# Fitting a helical minibinder to a lipocalin-like domain

A binding site made largely of loops poses a mixed chemical problem: exposed backbone groups need hydrogen-bond partners, scattered hydrophobic side chains need cover, and carboxylates need water or a countercharge. The target here, a lipocalin-like domain-containing protein from Bacteroidota, presented all three to a 63-residue minibinder.

Target sequence: MKQSFFFVVTMLLFTTTSFAQSLVGKWAGEFPGQNGQPALKFTLTITDNTYQFDMGMDGKADVTGSYTSDGKQITIWDTAGENTCPSDQKGVYAYTLNGDTATFTKVSDACPGRGDAPLVVKKM

Starting binder: QSSYFNDPFEMRNFYLNIRDALRSGEITESDLSEKELEMYKFGEKLMPRFEEKLEKAKREAAA

Predicted structure:
């Protein structure tokens, strides 16, 4: 008489879904103050294809622009605002997303209003 | 292509230093490299807006 031990190995496949963080959202950052000046806070609002930069967080965007992404780099160009570069002066930035922090590092950009320091922002 | 500054405060300092040297006659625009002149002209355009935002930030820090 064969004793069949029916060993049911319930393999719980723990699919670790990696939550891909999106650039879309509202992000906050600041420029540290110098020479007795206070830090200057800003927001960067990103949609699927646009960005808005509001320095001083007064609710009025200083620069509005458009961007494309390949998932590792964005190409940006200004479309409206008072402190813009011509829209044919495109910038290319590598970006990383780590938790609620985004970091943009210049790859190429001739616009004098976009500085060389990495831009570090945190999701609001 | 490197820039002369990393953030808006460094741009402000660059602009103000060049402006003061031009006003005093220590230099003329022809003493600036093409890149320095470009950055100076961008800073000149930016300054009214930047000073407005900075004054707002000063009022909020004092509150």
């Amino acid at each position: 008489m064969k004793q069949s031990f029916f060993f049911v190995v319930t393999m719980l496949l723990f699919t670790t879904t990696s939550f891909a963080q999106s650039l879309v959202g509202k992000w906050a950052g600041e420029f540290p103050g110098q020479n007795g000046q206070p830090a200057l806070k800003f927001t960067l609002t990103i949609t699927d294809n646009t960005y808005q930069f509001d320095m001083g967080m007064d609710g009025k965007a200083d620069v509005t622009g458009s961007y494309t992404s390949d998932g590792k780099q964005i190409t940006i160009w200004d479309t409206a605002g008072e402190n813009t570069c011509p829209s044919d002066q495109k910038g290319v930035y590598a970006y990383t997303l780590n938790g609620d922090t985004a970091t943009f590092t210049k790859v190429s950009d001739a616009c004098p209003g976009r500085g060389d320091a990495p831009l570090v922002v945190k999701k609001m | 292509q490197s820039s002369y500054f990393n953030d808006p405060f460094e741009m402000r300092n660059f602009y103000l230093n060049i402006r003061d040297a031009l006003r005093s006659g220590e230099i003329t625009e022809s003493d600036l490299s093409e890149k320095e002149l470009e950055m100076y002209k961008f800073g000149e355009k930016l300054m009214p807006r930047f000073e407005e935002k900075l004054e707002k930030a000063k009022r909020e820090a004092a509150a």

All structures and outcomes were computed rather than measured, with each effect judged by comparing predicted interfaces. Each variant was built on the best design so far, called the reference.

At the start, the binder's N-terminal loop lay beside target D116 and A117. Its first helix set P8 and F9 against a hydrophobic patch formed by target F31, L40 and M55. Its second helix ran past target P112 and N83 to the acidic cluster of target D54, D58 and D62.

## The N-terminal loop and the start of the first helix

With Y4S and D7S swapped in, the design ended up a far stronger predicted binder. Binder Y4 had made no steady contact, whereas S4 hydrogen-bonded to target K106 and the R114 backbone and rested against target P112. Binder S7 touched target F31, as the aspartate had. Between them, binder F5 and N6 gained hydrogen bonds to the target backbone. Small polar side chains probably let the loop settle closer, though neither substitution was tested alone. Both entered the new reference.

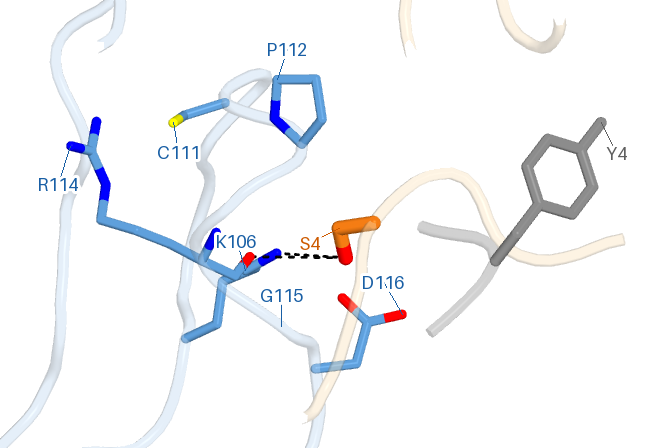
Y4S, with the old binder laid onto the new pose, showing the old side chain in gray, the new one in orange and target residues including K106, P112 and R114 in blue. In every panel, a dashed line is a polar contact in that particular model; the text counts only contacts that most of the models share.

Next came F9P with F42W, and the predicted verdict was a large loss. Binder F9 had touched target F31, P32, G33, Q34, Q37 and L40, of which proline kept only F31 and Q34. Binder W42 added target N83, T84 and C111 to the phenylalanine's contacts, while the N-terminal loop lost hydrogen bonds to target K106 and P112. This pair alone could not show which substitution was responsible.

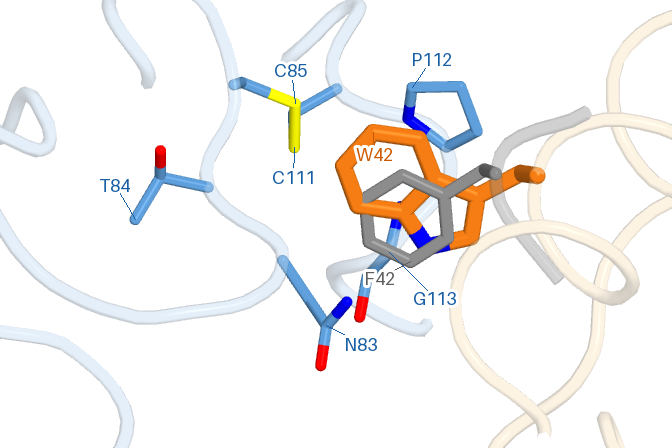
F42W among target N83, T84, C85, C111, P112 and G113.

Applied to the reference, S7F was predicted to be strongly detrimental. Serine had sat against target F31, but the ring lay along target G113, R114 and G115 instead. Binder S4 lost target K106, and binder F5 lost its backbone bond to target P112. Although new contacts appeared, the added bulk seemed to push the loop out of register.

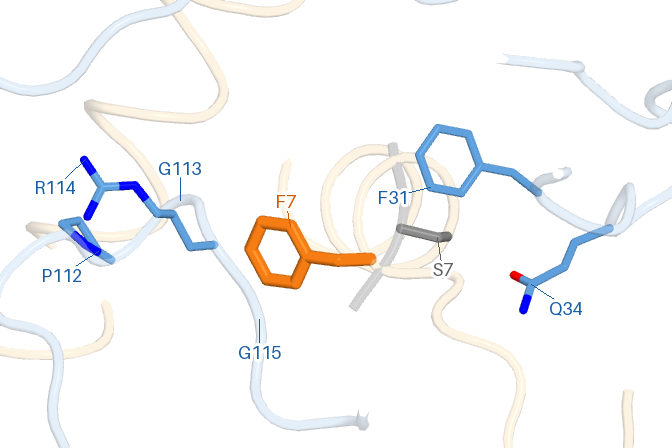
S7F with target F31, G113, R114 and G115.

F9V sent predicted binding far below the reference. Valine reached only target Q34 and Q37, giving up the hydrophobic target residues F31 and L40. A short, branched side chain probably could not span the surface that the ring had covered.

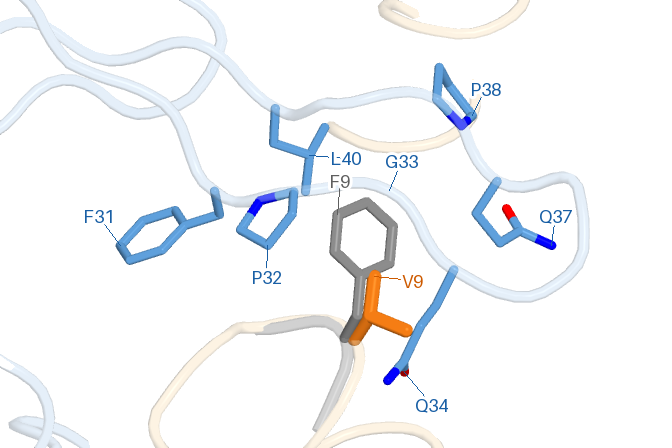
F9V with target F31, Q34, Q37 and L40.

The F9Y variant showed essentially unchanged binding in the prediction. Tyrosine let go of target F31, P32 and G33, but kept target Q34, Q37 and L40 and added a hydrogen bond to the target P38 backbone. An aromatic ring with a hydroxyl apparently made an even trade, and the reference kept F9.

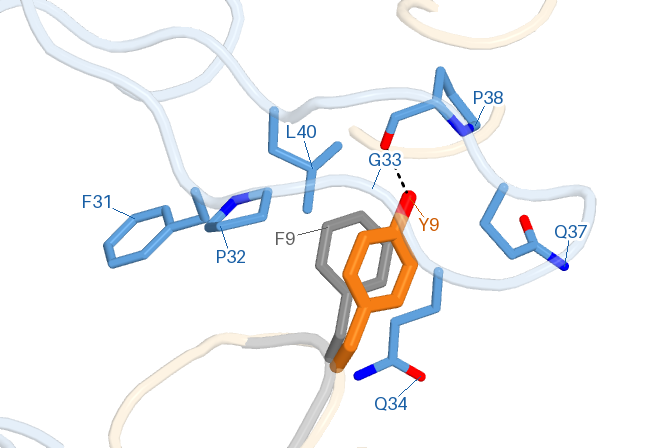
F9Y with target Q34, Q37, P38 and L40.

Swapping in F5R left a much weaker predicted binder. Binder F5 had leaned on target P112 and formed backbone-to-backbone hydrogen bonds with target P112 and G115. Arginine held no steady contact, and neighbouring binder S4 and N6 each lost a hydrogen bond. Arginine has the same backbone groups, so the ring probably served to hold them in place.

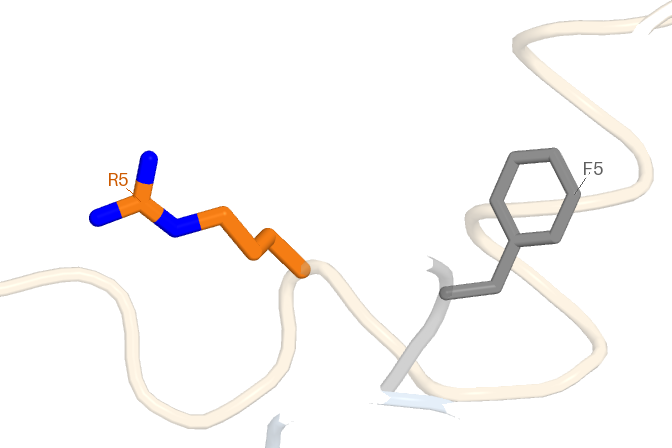
F5R, with the old binder laid onto the new pose and no target residue near enough to draw.

## Along the two helices

For P8T with K58F, the computed verdict was a large loss. Binder P8 had nestled against target F31 and M55, while binder K58 had hydrogen-bonded to target Q37 and touched target P38. The variant could not be placed reliably on the target, so there were no trustworthy new contacts to explain the result.

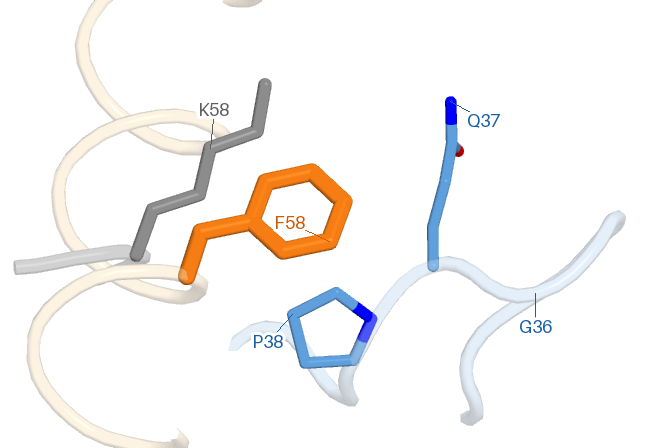
K58F near target G36, Q37 and P38.

Together, K35E and A61V were predicted to be detrimental. Binder K35 had donated a hydrogen bond to the target A110 backbone, whereas glutamate made no lasting contact. Binder position 61 only grazed target P38 with either side chain. Because a carboxylate cannot replace lysine as a donor, K35E was the likelier cause, though it was not isolated.

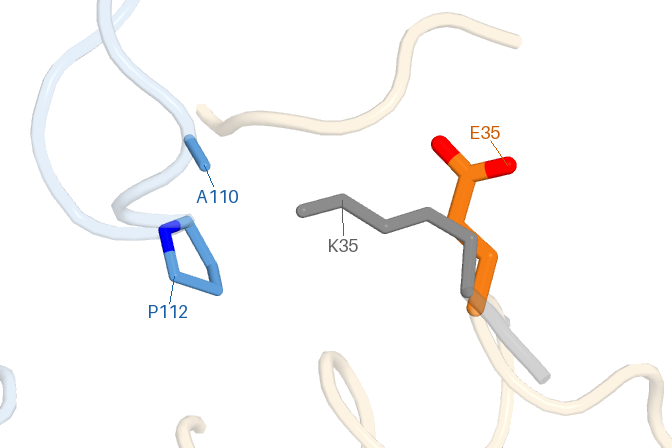
K35E near target A110 and P112.

With F9L, modelled binding was down against the reference. Leucine retained target G33, Q34, Q37 and L40 but lost target F31 and P32. The penalty was milder than with valine, suggesting that hydrophobic reach helped here and that a flat aromatic face helped more.

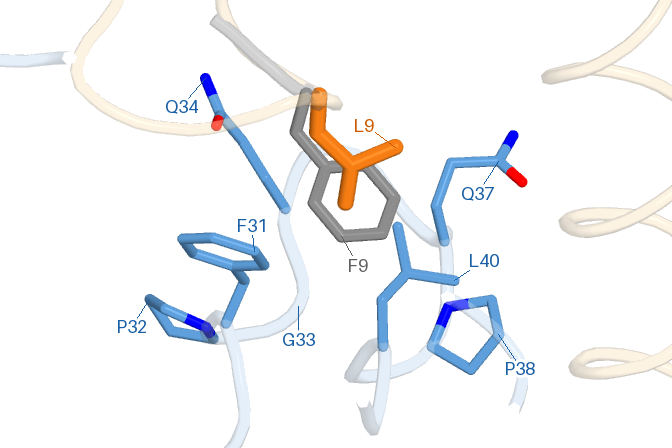
F9L with target F31, G33, Q34, Q37 and L40.

The L46F variant showed about the same predicted binding. Leucine had touched target N83, and phenylalanine also reached target M55. The extra hydrophobic contact brought no evident benefit, and the substitution was not kept.

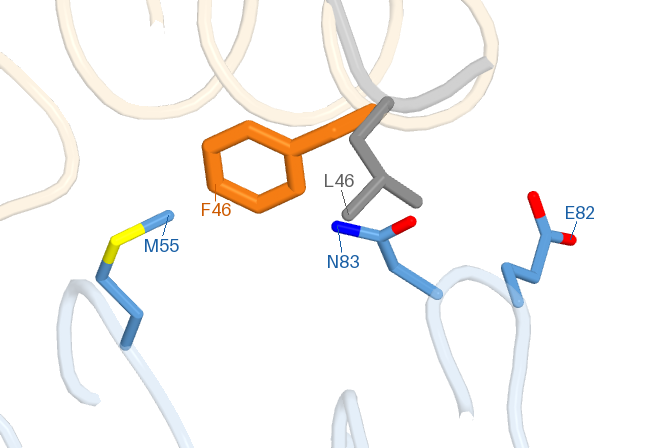
L46F beside target M55, E82 and N83.

## The loop contacts, the hydrophobic patch and the acidic cluster

With S4Y and L46Y in place, the binder ended up far weaker in the prediction. Binder Y46 touched target N83 as leucine had, but Y4 lost all of serine's contacts, including the hydrogen bonds to target K106 and R114. Binder F5 and M39 also lost their packing against target P112. This echoed the starting design and pointed toward position 4, without ruling out a cost from L46Y.

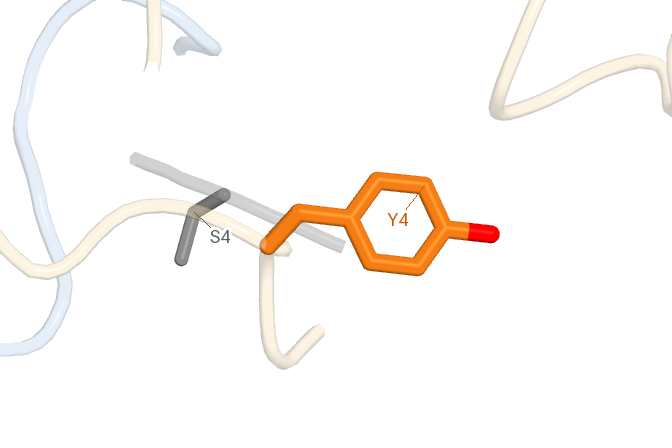
S4Y, with the old binder laid onto the new pose and no target residue within drawing range.

The predicted verdict on N6A was a loss. Asparagine had hydrogen-bonded to the backbone of target D116 and A117, which alanine merely brushed. Both backbone bonds from binder F5 disappeared too, suggesting that the amide braced a network shared along the loop.

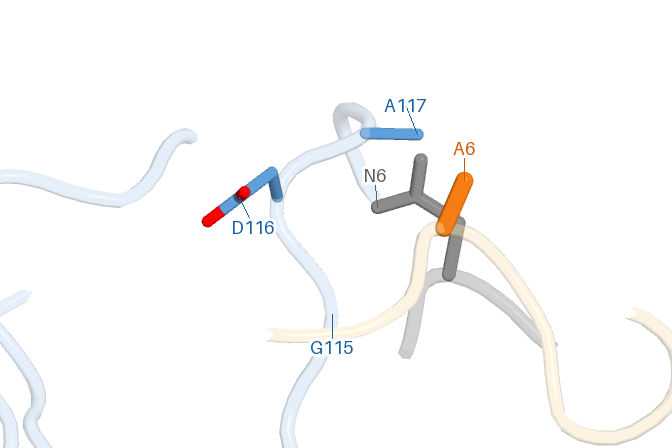
N6A beside target G115, D116 and A117.

Applied as a pair, E10G and K53V were predicted to harm binding. Binder E10 had only skimmed target Q34, and glycine made no steady contact. Binder K53 had formed salt bridges with target D54, D58 and D62, whereas valine lay against target M55 and G56. Binder R49 gained a bridge to target D54, but the N-terminal loop lost bonds to target K106 and P112. Either the missing lysine or a first helix loosened by glycine could have been responsible.

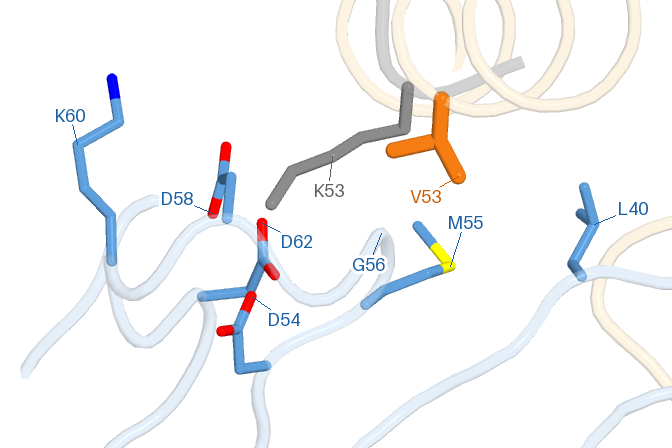
K53V with target D54, M55, G56, D58 and D62.

S7N took predicted binding below the reference. Asparagine still touched target F31, as serine had, but binder F9 no longer did. Taken with the larger penalty for phenylalanine, this suggested limited room at binder position 7.

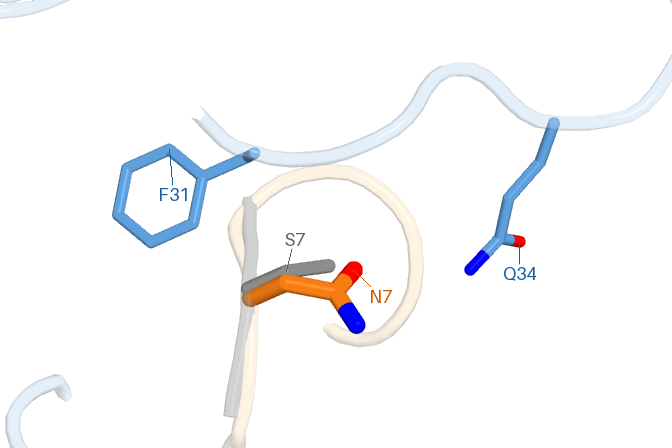
S7N near target F31 and Q34.

The F9P variant showed far poorer predicted binding. Proline again kept only target F31 and Q34 from the ring's broad footprint, and binder S4 again lost target K106. Proline probably lacked the necessary reach. It was enough by itself to produce a loss like the earlier pair's, leaving the effect of F42W unknown.

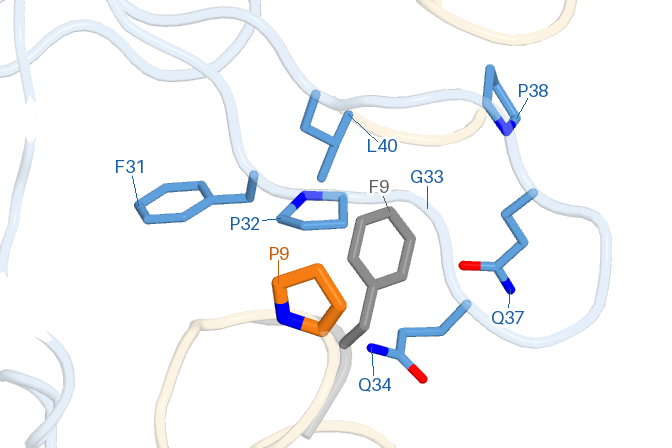
F9P with target F31, Q34, Q37 and L40.

Swapping in P8E gave a much weaker predicted binder. Proline had fitted against target F31 and M55, and with glutamate no dependable binding arrangement emerged. A charge is costly to bury against nonpolar groups, and proline's rigidity may also have shaped the start of the helix. The earlier variant containing P8T was consistent with a need for proline here.

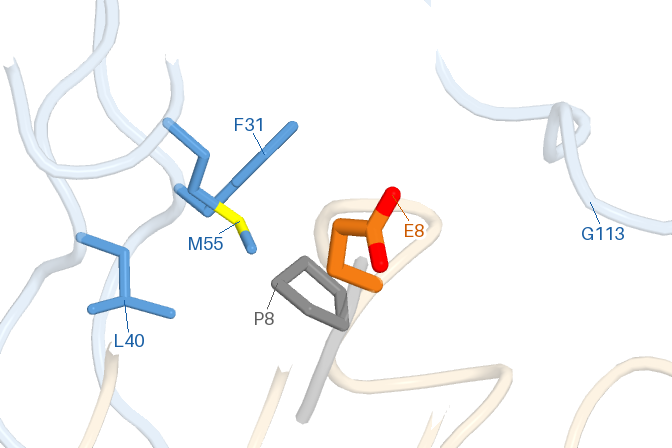
P8E with target F31, L40, M55 and G113.

## The middle of the second helix

For L46G, the computed verdict was a gain. Leucine had rested on target N83, which glycine hardly touched, but binder F42 gained a backbone hydrogen bond to that same asparagine. Binder M39 lost contact with target P112. Glycine usually destabilizes a helix, yet removing the side chain may have given target N83 access to the binder backbone that neither leucine nor phenylalanine allowed. L46G joined the reference.

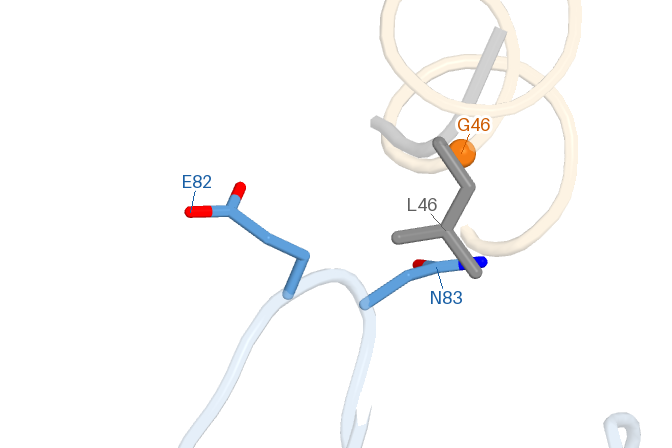
L46G beside target E82 and N83.

Applied to this new reference, K53V was predicted to be beneficial. Valine again exchanged lysine's three salt bridges for compact packing on target M55 and G56. Binder P8 gained target L40, binder R12 bonded to target Q37 and binder M39 regained target P112, while binder F9 released target F31 and P32. Binder R49 now bridged all three aspartates, which probably made the lysine dispensable.

K53V was carried forward. The earlier variant containing it had both E10G and a leucine at position 46, so either difference could explain the opposite outcomes.

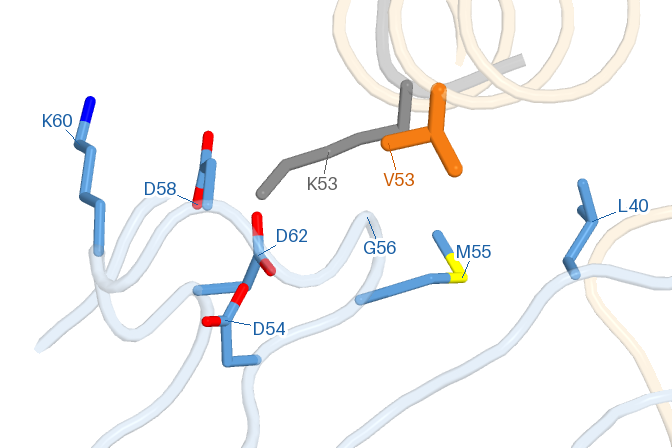
K53V with target L40, M55, G56 and the aspartates D54, D58 and D62.

With F42H, predicted binding fell far below the reference. Binder F42 had covered target N83, C85, P112 and G113, and the histidine variant had no reliable placement. The smaller, more polar ring probably suited this largely nonpolar surface poorly, though no new contacts were available to confirm it.

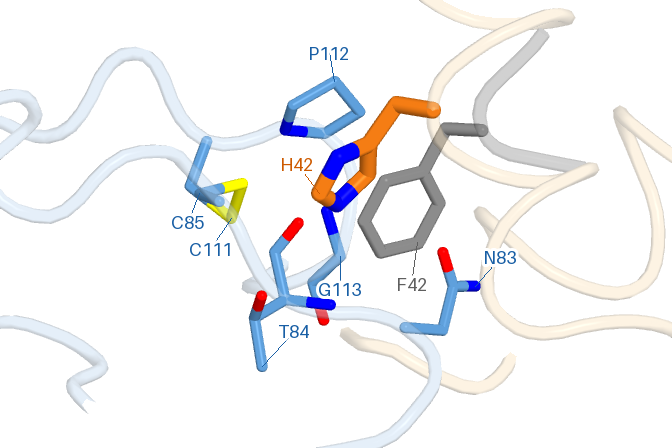
F42H, with the variant laid onto the earlier design's pose, among target N83, C85, P112 and G113.

## The interface as a whole

The best design carried Y4S, D7S, L46G and K53V. It was predicted to bind far better than the starting binder, and its interface was modelled with confidence.

Final binder: QSSSFNSPFEMRNFYLNIRDALRSGEITESDLSEKELEMYKFGEKGMPRFEEVLEKAKREAAA

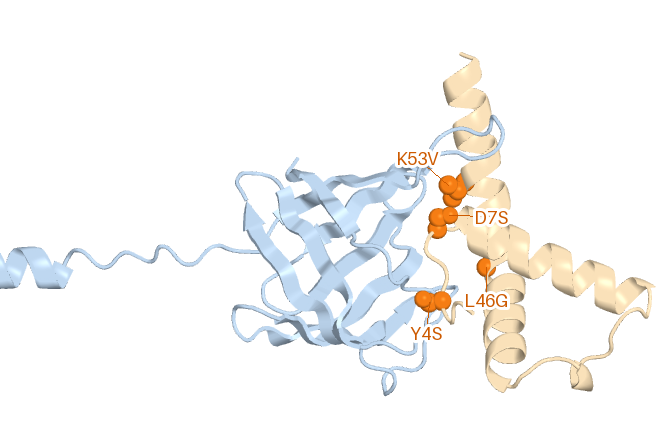
The final complex, with the target in pale blue, the binder in pale orange and the side chains that differ from the start as orange spheres.

In the binder's N-terminal loop, the predictions favored a close fit to the target backbone from P112 to A117. That meant small polar serines at positions 4 and 7, phenylalanine at 5 and a hydrogen-bonding asparagine at 6. At the hydrophobic patch they favored proline at binder position 8 and an aromatic ring at 9, either phenylalanine or tyrosine.

On the binder's second helix, they favored phenylalanine at 42 over target C85 and P112, and glycine at 46 beside target N83. In that setting, valine at 53 suited target M55 while binder R49 met the acidic cluster. A hydrogen-bond donor at binder position 35 was probably useful too.

The predictions argued against bulk at binder position 7 and probably 4, arginine at 5, loss of the amide at 6, glutamate at 8, aliphatic residues at 9 and histidine at 42. Overall, they favored a binder with rings on the target's nonpolar surfaces and small residues where the two chains needed room to hydrogen-bond.